Substitutions in a minibinder against a helix-turn-helix regulator

The target is a helix-turn-helix transcriptional regulator from Actinomycetes.

Target sequence: MARATAPRKHSARPAPPRKRRYRERSGLTAALDVVGERWTLLLVRELLRAPRRYGELLEALPGIGTNLLVNRVRDLEAAGVLRRVLAPSPQSAVVYELTDRGRTLGPAVDALEAWGDASIDR

Starting binder: EPEPVVDAEAEIRRLFPDDPNALDLFFYAFYDVYPDDVDEDSNLISAETFEEALRRFRKLRAALQ

Predicted complex (target, then binder):
């Protein structure tokens, strides 16, 4: 399917905006398929700093909704970027952490941050 | 009429006010029942989805005790 068709409007509610897919297939579009959504690289940056509990991610990403955070975590786990770790008693803690593959995003996050910092300084 | 909805974060904090890990564990359990049609722009899920996630959360929480 080279071009996705727009979904039909349901009877009662407007549909959310539909995301388009890249027709180009390259390393950059493959990366963007994984990290190109809003909030995703900020989530990765938080996890580069430390494994985090779900509540800690909500606090670290002010304005993110709970449904959106769940979607981003699920997408990143499916892409092999992060994993969920469930610790047993007595501290039944669930943490999210980057996989080894996910940690290789570090230089890219750093480069984007440096590029953005140069813009803010102006 | 619209389907009943729940703010899952608020409801879990209300149901388990003395358990700082409840939210994290609930969203671990919610992960497995996450519907394809959830509205990412809101914090609300259907009451049906919430109840299924809560059932799994309670089972998981009991097994970890």
């Amino acid at each position: 399917m080279a071009r996705a068709t727009a979904p039909r409007k349901h009877s009662a509610r407007p549909a959310p905006p539909r995301k388009r897919r890249y027709r180009e297939r390259s390393g950059l579009t493959a990366a963007l398929d994984v990290v190109g959504e809003r909030w995703t690289l900020l989530l990765v940056r938080e996890l580069l700093r430390a494994p985090r509990r779900y509540g800690e991610l909500l606090e670290a990403l002010p304005g993110i909704g709970t449904n959106l955070l769940v979607n981003r975590v699920r997408d990143l786990e499916a892409a092999g970027v992060l994993r969920r770790v469930l610790a047993p008693s007595p501290q039944s803690a669930v943490v999210y952490e980057l996989t080894d593959r996910g940690r290789t995003l570090g230089p890219a996050v750093d480069a984007l941050e440096a590029w953005g910092d140069a813009s803010i300084d102006r | 009429e619209p389907e009943p909805v729940v703010d899952a974060e608020a409801e879990i904090r209300r149901l388990f006010p003395d358990d700082p890990n409840a939210l994290d564990l609930f969203f671990y359990a919610f992960y497995d029942v996450y519907p394809d049609d959830v509205d990412e722009d809101s914090n609300l899920i259907s009451a049906e989805t919430f109840e299924e996630a809560l059932r799994r959360f309670r089972k998981l929480r009991a097994a970890l005790q």

All structures and binding effects described here are computed rather than measured.

Round 1 tests Asn21→Gln + Asp24→Tyr in the binder's second helix. Asn21 hydrogen-bonds to target Arg53, while Asp24 forms a salt bridge with that arginine and hydrogen-bonds to the target backbone at Tyr54 and Gly55. The pair is predicted to be severely damaging. No reliable binding arrangement emerges, perhaps because a bulky, neutral tyrosine cannot replace the small carboxylate.

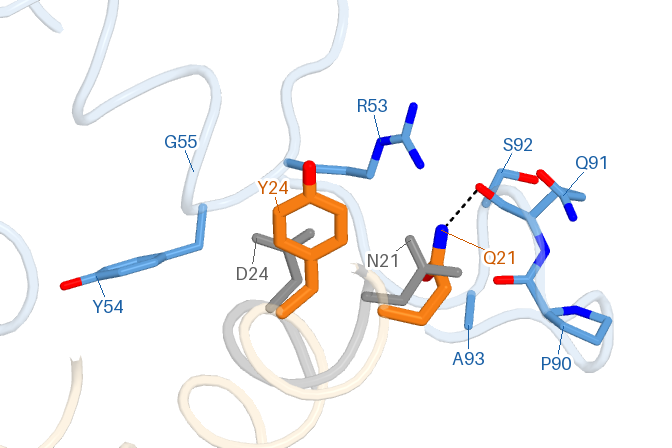
Asp24→Tyr + Asn21→Gln near target Arg53, Tyr54 and Gly55, with old side chains gray, new ones orange and target residues blue. These views use one predicted model apiece and draw its polar contacts as dashes; a bond that most other predictions lack is treated as absent in the text.

Round 2 makes Phe27→His + Asp32→Ala in the same helix. Phe27 rests against target Tyr54, Thr66 and Val70, and Asp32 grazes Arg84. The change is expected to hurt. His27 keeps target Tyr54 and reaches Tyr96 but leaves Thr66 and Val70, suggesting that a smaller, polar ring covers this patch poorly.

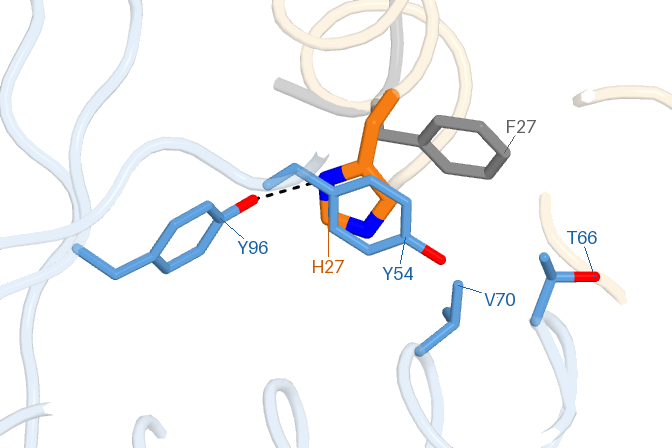
Phe27→His with target Tyr54, Thr66, Val70 and Tyr96.

Round 3 introduces Phe30→Leu + Tyr31→Val, also in helix 2. Phe30 touches target Val70; Tyr31 lies against target Val73, Arg74 and Arg84 and hydrogen-bonds to Glu77. The modelled interaction gets stronger, and both substitutions are carried forward. The smaller residues touch less, but binder Asp32 gains a salt bridge to target Arg84, so removing bulk may let their neighbours settle closer.

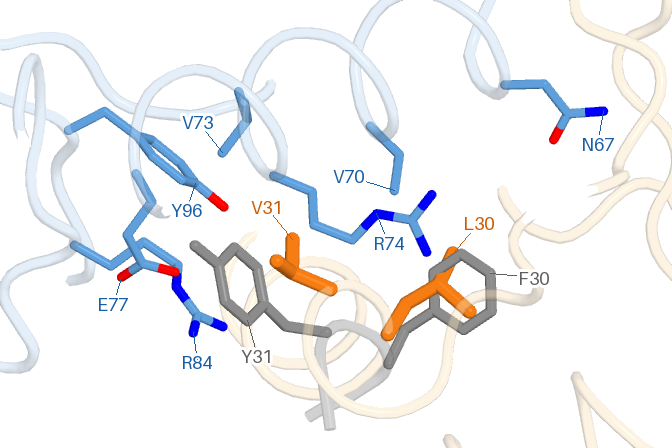
Tyr31→Val + Phe30→Leu with target Val70, Arg74, Glu77 and Arg84.

Round 4 combines Ala29→Val + Val31→Pro + Tyr34→Arg + Leu44→Glu. Ala29 has no lasting contact, Val31 touches target Arg74 and Arg84, and loop residue Tyr34 covers target Asn67, Val70 and Asn71. Strand residue Leu44 bonds to Asn67 through its backbone. The set is predicted to be tolerated but is not kept. Pro31 and Arg34 both meet target Val70, perhaps offsetting repulsion between Arg34 and target Arg74.

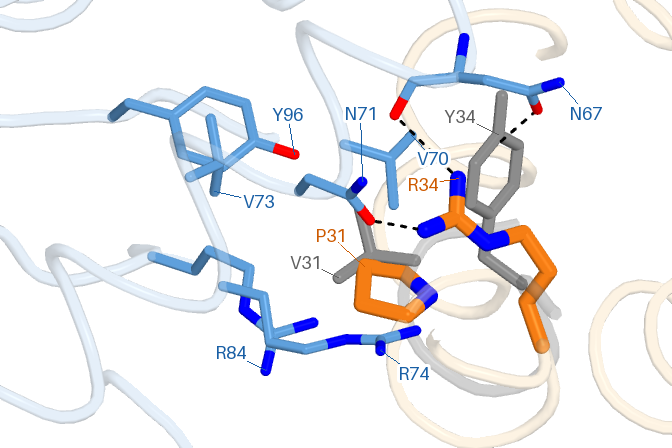
Tyr34→Arg + Val31→Pro with target Asn67, Val70 and Arg74.

Round 5 tries Tyr34→Arg + Asn43→Asp + Leu44→Glu + Leu60→Val. Tyr34 and Leu44 engage target Asn67, Asn43 hydrogen-bonds to target Thr66, and Leu60 brushes target Leu86. Predicted binding is essentially unchanged, and the set is dropped. Arg34 makes little contact, but the bonds involving backbone at positions 43 and 44 persist, which may explain their tolerance.

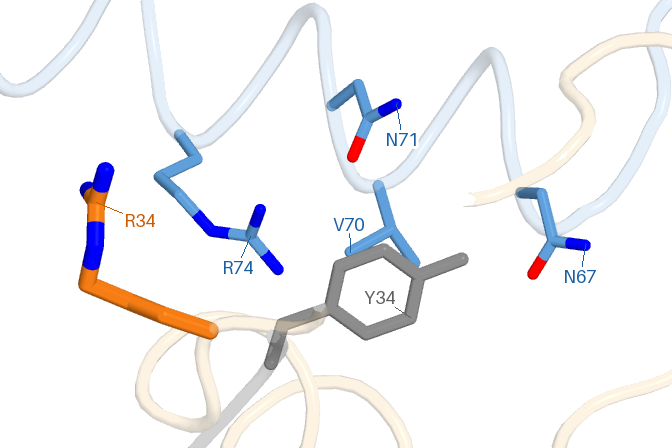
Tyr34→Arg with target Asn67, Val70, Asn71 and Arg74.

Round 6 makes Tyr28→Arg + Pro35→Leu + Glu40→Met + Ser42→Thr. Helical Tyr28 lies across target Arg84, Leu86 and Val94. In the binder's loop, Pro35 grazes target Arg74, Glu40 pairs with target Arg72, and Ser42 bonds to target Asn67. The combination is expected to hurt greatly. No dependable complex is obtained; adding positive charge and removing an acid near so many arginines is a plausible cause.

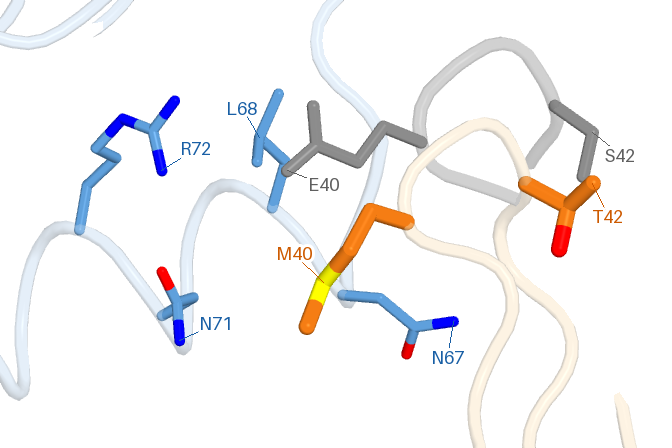
Glu40→Met + Ser42→Thr with target Asn67, Leu68, Asn71 and Arg72.

Round 7 tests Leu25→Met + Phe27→Ile + Asp39→Val + Gln65→Met. Leu25 touches target Val94, Phe27 covers the target's Tyr54 patch, the Asp39 backbone bonds to target Asn67, and terminal Gln65 skims target Ser89. The modelled interaction gets much weaker. Ile27 retains only Tyr54, Val39 loses the backbone bond, and binder Asp24 loses its bonds to the target backbone. The missing aromatic ring may contribute, although it is not isolated.

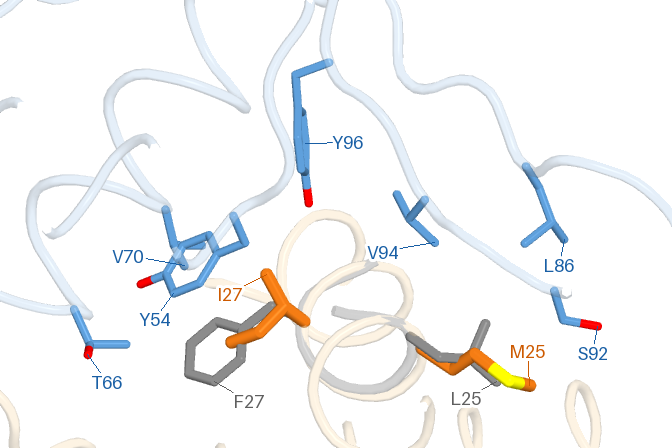
Phe27→Ile + Leu25→Met with target Tyr54, Thr66, Val70 and Val94.

Round 8 brings Leu23→Ile + Asp32→Pro + Leu44→Ile + Glu52→Ala. Asp32 pairs with target Arg84 and the Leu44 backbone with target Asn67, while the other two lack stable contacts. The set is predicted to impair binding. The backbone bond survives, but Pro32 gives up the salt bridge and may distort its helix.

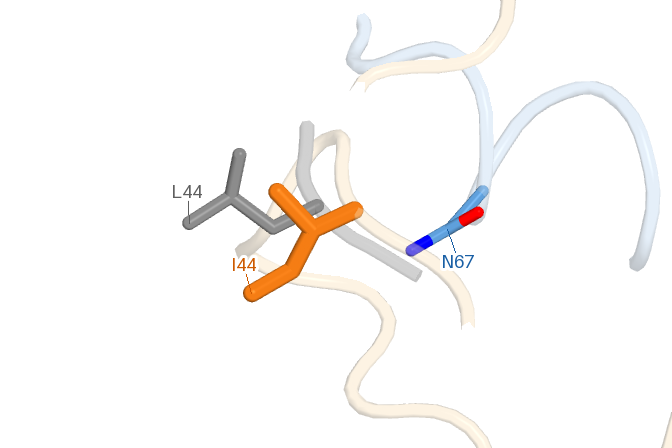
Leu44→Ile beside target Asn67.

Round 9 makes Leu30→Ile + Tyr34→Leu. Leu30 only brushes target Val70, whereas Tyr34 hydrogen-bonds to target Asn67 and covers Val70 and Asn71. The pair is predicted to be advantageous and joins the best design so far. Both new residues rest on Val70, which probably suits their aliphatic side chains, and binder Asp41 gains a salt bridge to target Arg38.

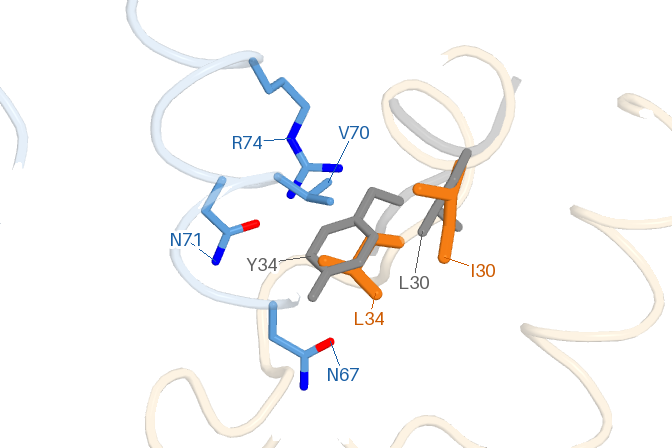
Tyr34→Leu + Leu30→Ile with target Asn67, Val70, Asn71 and Arg74.

Round 10 tries Asn21→Thr + Leu23→Val + Tyr28→Glu + Asp36→Gln. The old residues engage target Arg53, Tyr54, Arg84 and Arg74, respectively. The set is predicted to be highly damaging. Glu28 pairs with target Arg84 but leaves Leu86, Thr21 loses the hydrogen bond to Arg53, and Gln36 loses the salt bridge to Arg74. The new charge pair apparently cannot repay these losses.

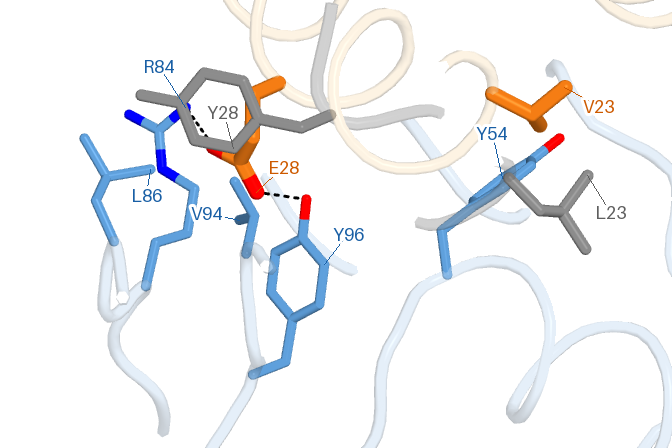
Tyr28→Glu + Leu23→Val with target Tyr54, Arg84, Leu86 and Val94.

Round 11 tests Asp24→Glu + Leu34→Tyr. Asp24 pairs with target Arg53, and Leu34 lies on target Asn67 and Val70. The modelled interaction gets weaker. Glu24 keeps the hydrogen bonds to the target backbone but not the salt bridge, and binder Val31 loses its bond to target Arg74. Either the longer acid or the restored ring could be responsible.

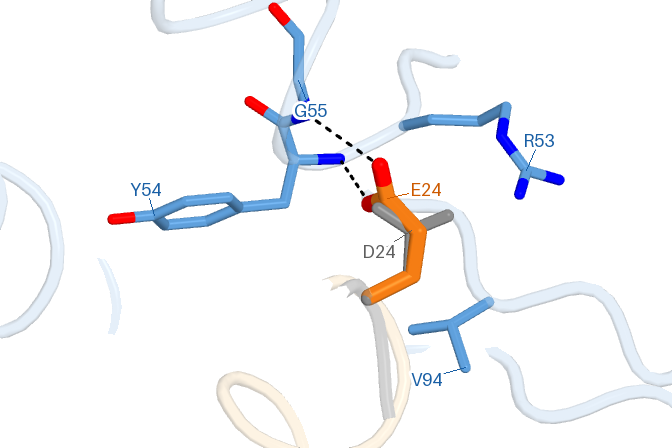
Asp24→Glu near target Arg53, Tyr54 and Gly55, with the old binder overlaid on the new pose.

Round 12 introduces Val38→Tyr + Glu40→Leu in the loop. Val38 touches target Asn67, while Glu40 contacts target Leu68, hydrogen-bonds to Asn71 and pairs with Arg72. The change is expected to hurt. Tyr38 adds a hydrogen bond to Asn67, but Leu40 preserves only packing and binder Asp41 loses its salt bridge, suggesting that the loop's charge pairs matter.

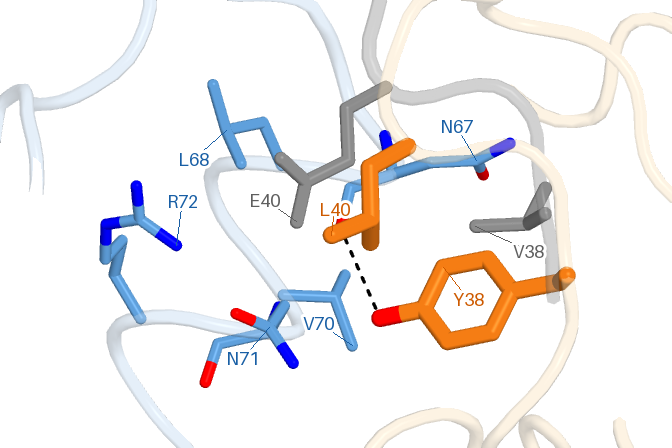
Glu40→Leu + Val38→Tyr with target Asn67, Leu68, Asn71 and Arg72.

Round 13 makes Leu23→Met + Asp24→Met, where the old residues engage target Tyr54 and Arg53, respectively. The pair is predicted to impair binding. Met23 still touches Tyr54, but Met24 moves to target Ala93 and Val94, and binder Asn21 also releases Arg53. Loss of this polar anchor is the likely cause.

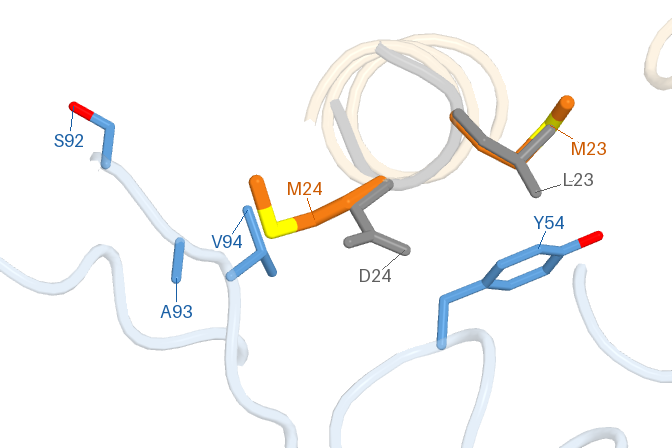
Asp24→Met + Leu23→Met near target Tyr54, Ala93 and Val94, with the old binder overlaid on the new pose.

Round 14 tries Asn21→His + Ser42→Asn. Asn21 hydrogen-bonds to target Arg53, and the Ser42 backbone to target Asn67. The pair is predicted to be tolerated, though it is not retained. Both bonds persist, presumably because histidine can also accept a hydrogen bond and the backbone contact needs no particular side chain.

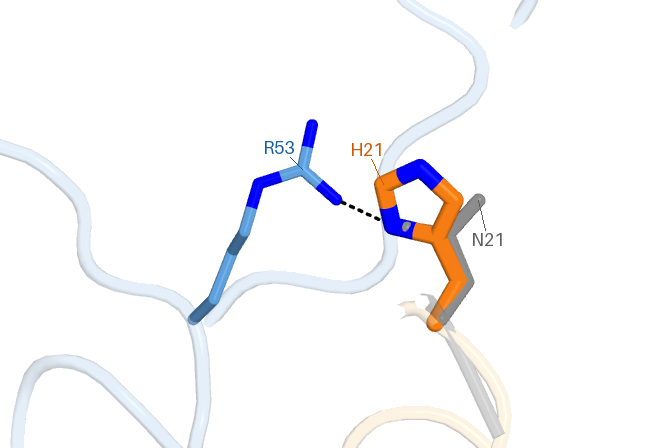
Asn21→His beside target Arg53, with the old binder overlaid on the new pose.

Round 15 tests Ile30→Phe + Leu34→Pro, replacing two residues that rest on target Val70. The change is predicted to be damaging. Phe30 keeps that contact, but Pro34 loses hold of the target and binder Asp36 no longer pairs with target Arg74. Proline may redirect the loop.

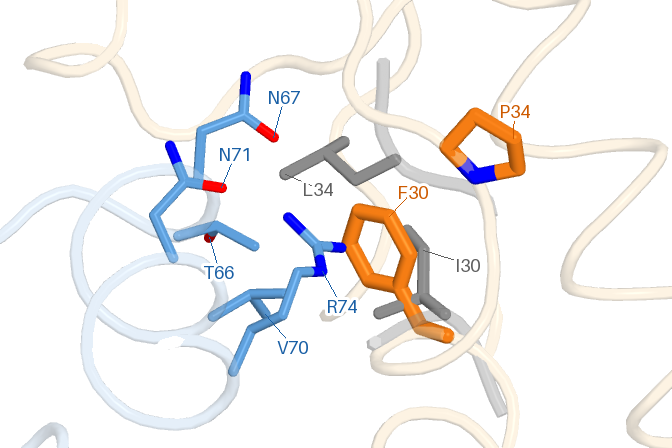
Ile30→Phe + Leu34→Pro with target Asn67, Val70 and Arg74.

Round 16 combines Glu9→Leu + Pro20→Glu + Ile30→Leu + Phe57→Glu. Glu9, in helix 1, skims target Leu58 and Thr66, and the Pro20 backbone bonds to target Arg53. Ile30 touches target Val70, and Phe57, in helix 3, has no lasting contact. The set is expected to help and is carried forward. Leu9 now sits against Leu58 and Thr66, Glu20 against Arg53, and Leu30 against Val70. Added hydrophobic contact may outweigh binder Asp24's lost bonds to the target backbone, but no substitution can be credited alone.

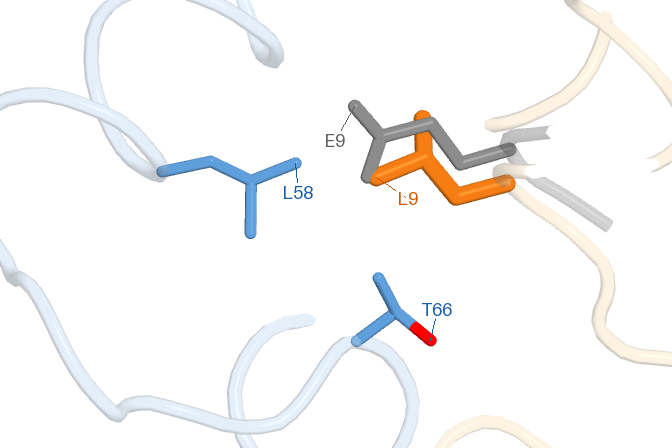
Glu9→Leu with target Leu58 and Thr66.

Round 17 makes Tyr28→Arg + Glu40→Lys. Tyr28 covers target Arg84, Leu86 and Val94, and Glu40 now pairs with target Arg18 and Arg72. The modelled interaction gets far weaker. Arg28 leaves Leu86 and places its charge beside Arg84, while Lys40 loses both salt bridges, pointing to an electrostatic mismatch.

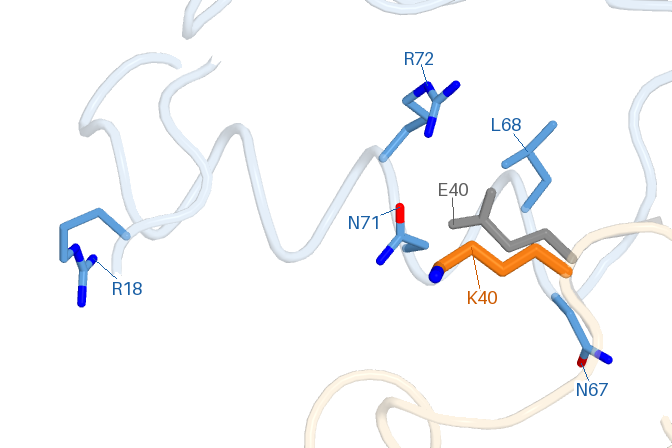
Glu40→Lys with target Arg18, Leu68, Asn71 and Arg72.

The best design overall comes from round 16 and is predicted to bind far better than the start, with a confidently modelled interface. It carries Glu9→Leu + Pro20→Glu + Phe30→Leu + Tyr31→Val + Tyr34→Leu + Phe57→Glu.

Final binder: EPEPVVDALAEIRRLFPDDENALDLFFYALVDVLPDDVDEDSNLISAETFEEALRRERKLRAALQ

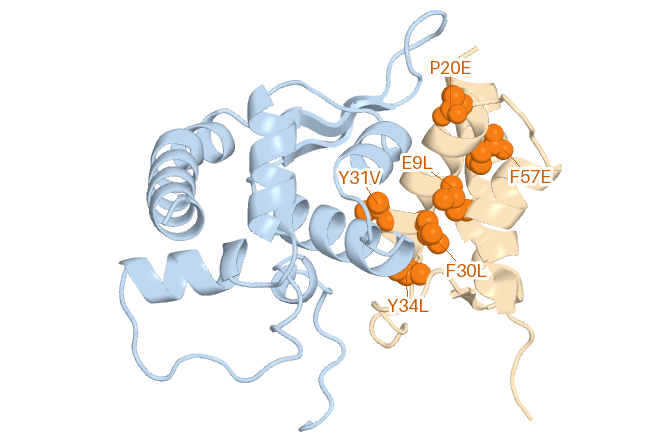
The final complex, with the target pale blue, the binder pale orange and side chains that differ from the start as orange spheres.

The predictions favor a binder that meets this target's arginines with acids: binder Asp24 at target Arg53, Asp32 at Arg84, Asp36 at Arg74, Glu40 at Arg18 and Arg72, and Asp41 at Arg38. They also favor keeping the binder's aromatic Phe27 and Tyr28, with aliphatic residues at 30, 31 and 34 around target Val70 and leucine at 9 against target Leu58. Binder positions 42 and 44 hold target Asn67 through their backbones and appear more permissive. Because substitutions always come in groups, these preferences are inferences. The predictions argue against replacing Asp24, removing the rings at 27 or 28, placing positive charge at 28 or 40, and introducing proline at 32 or 34.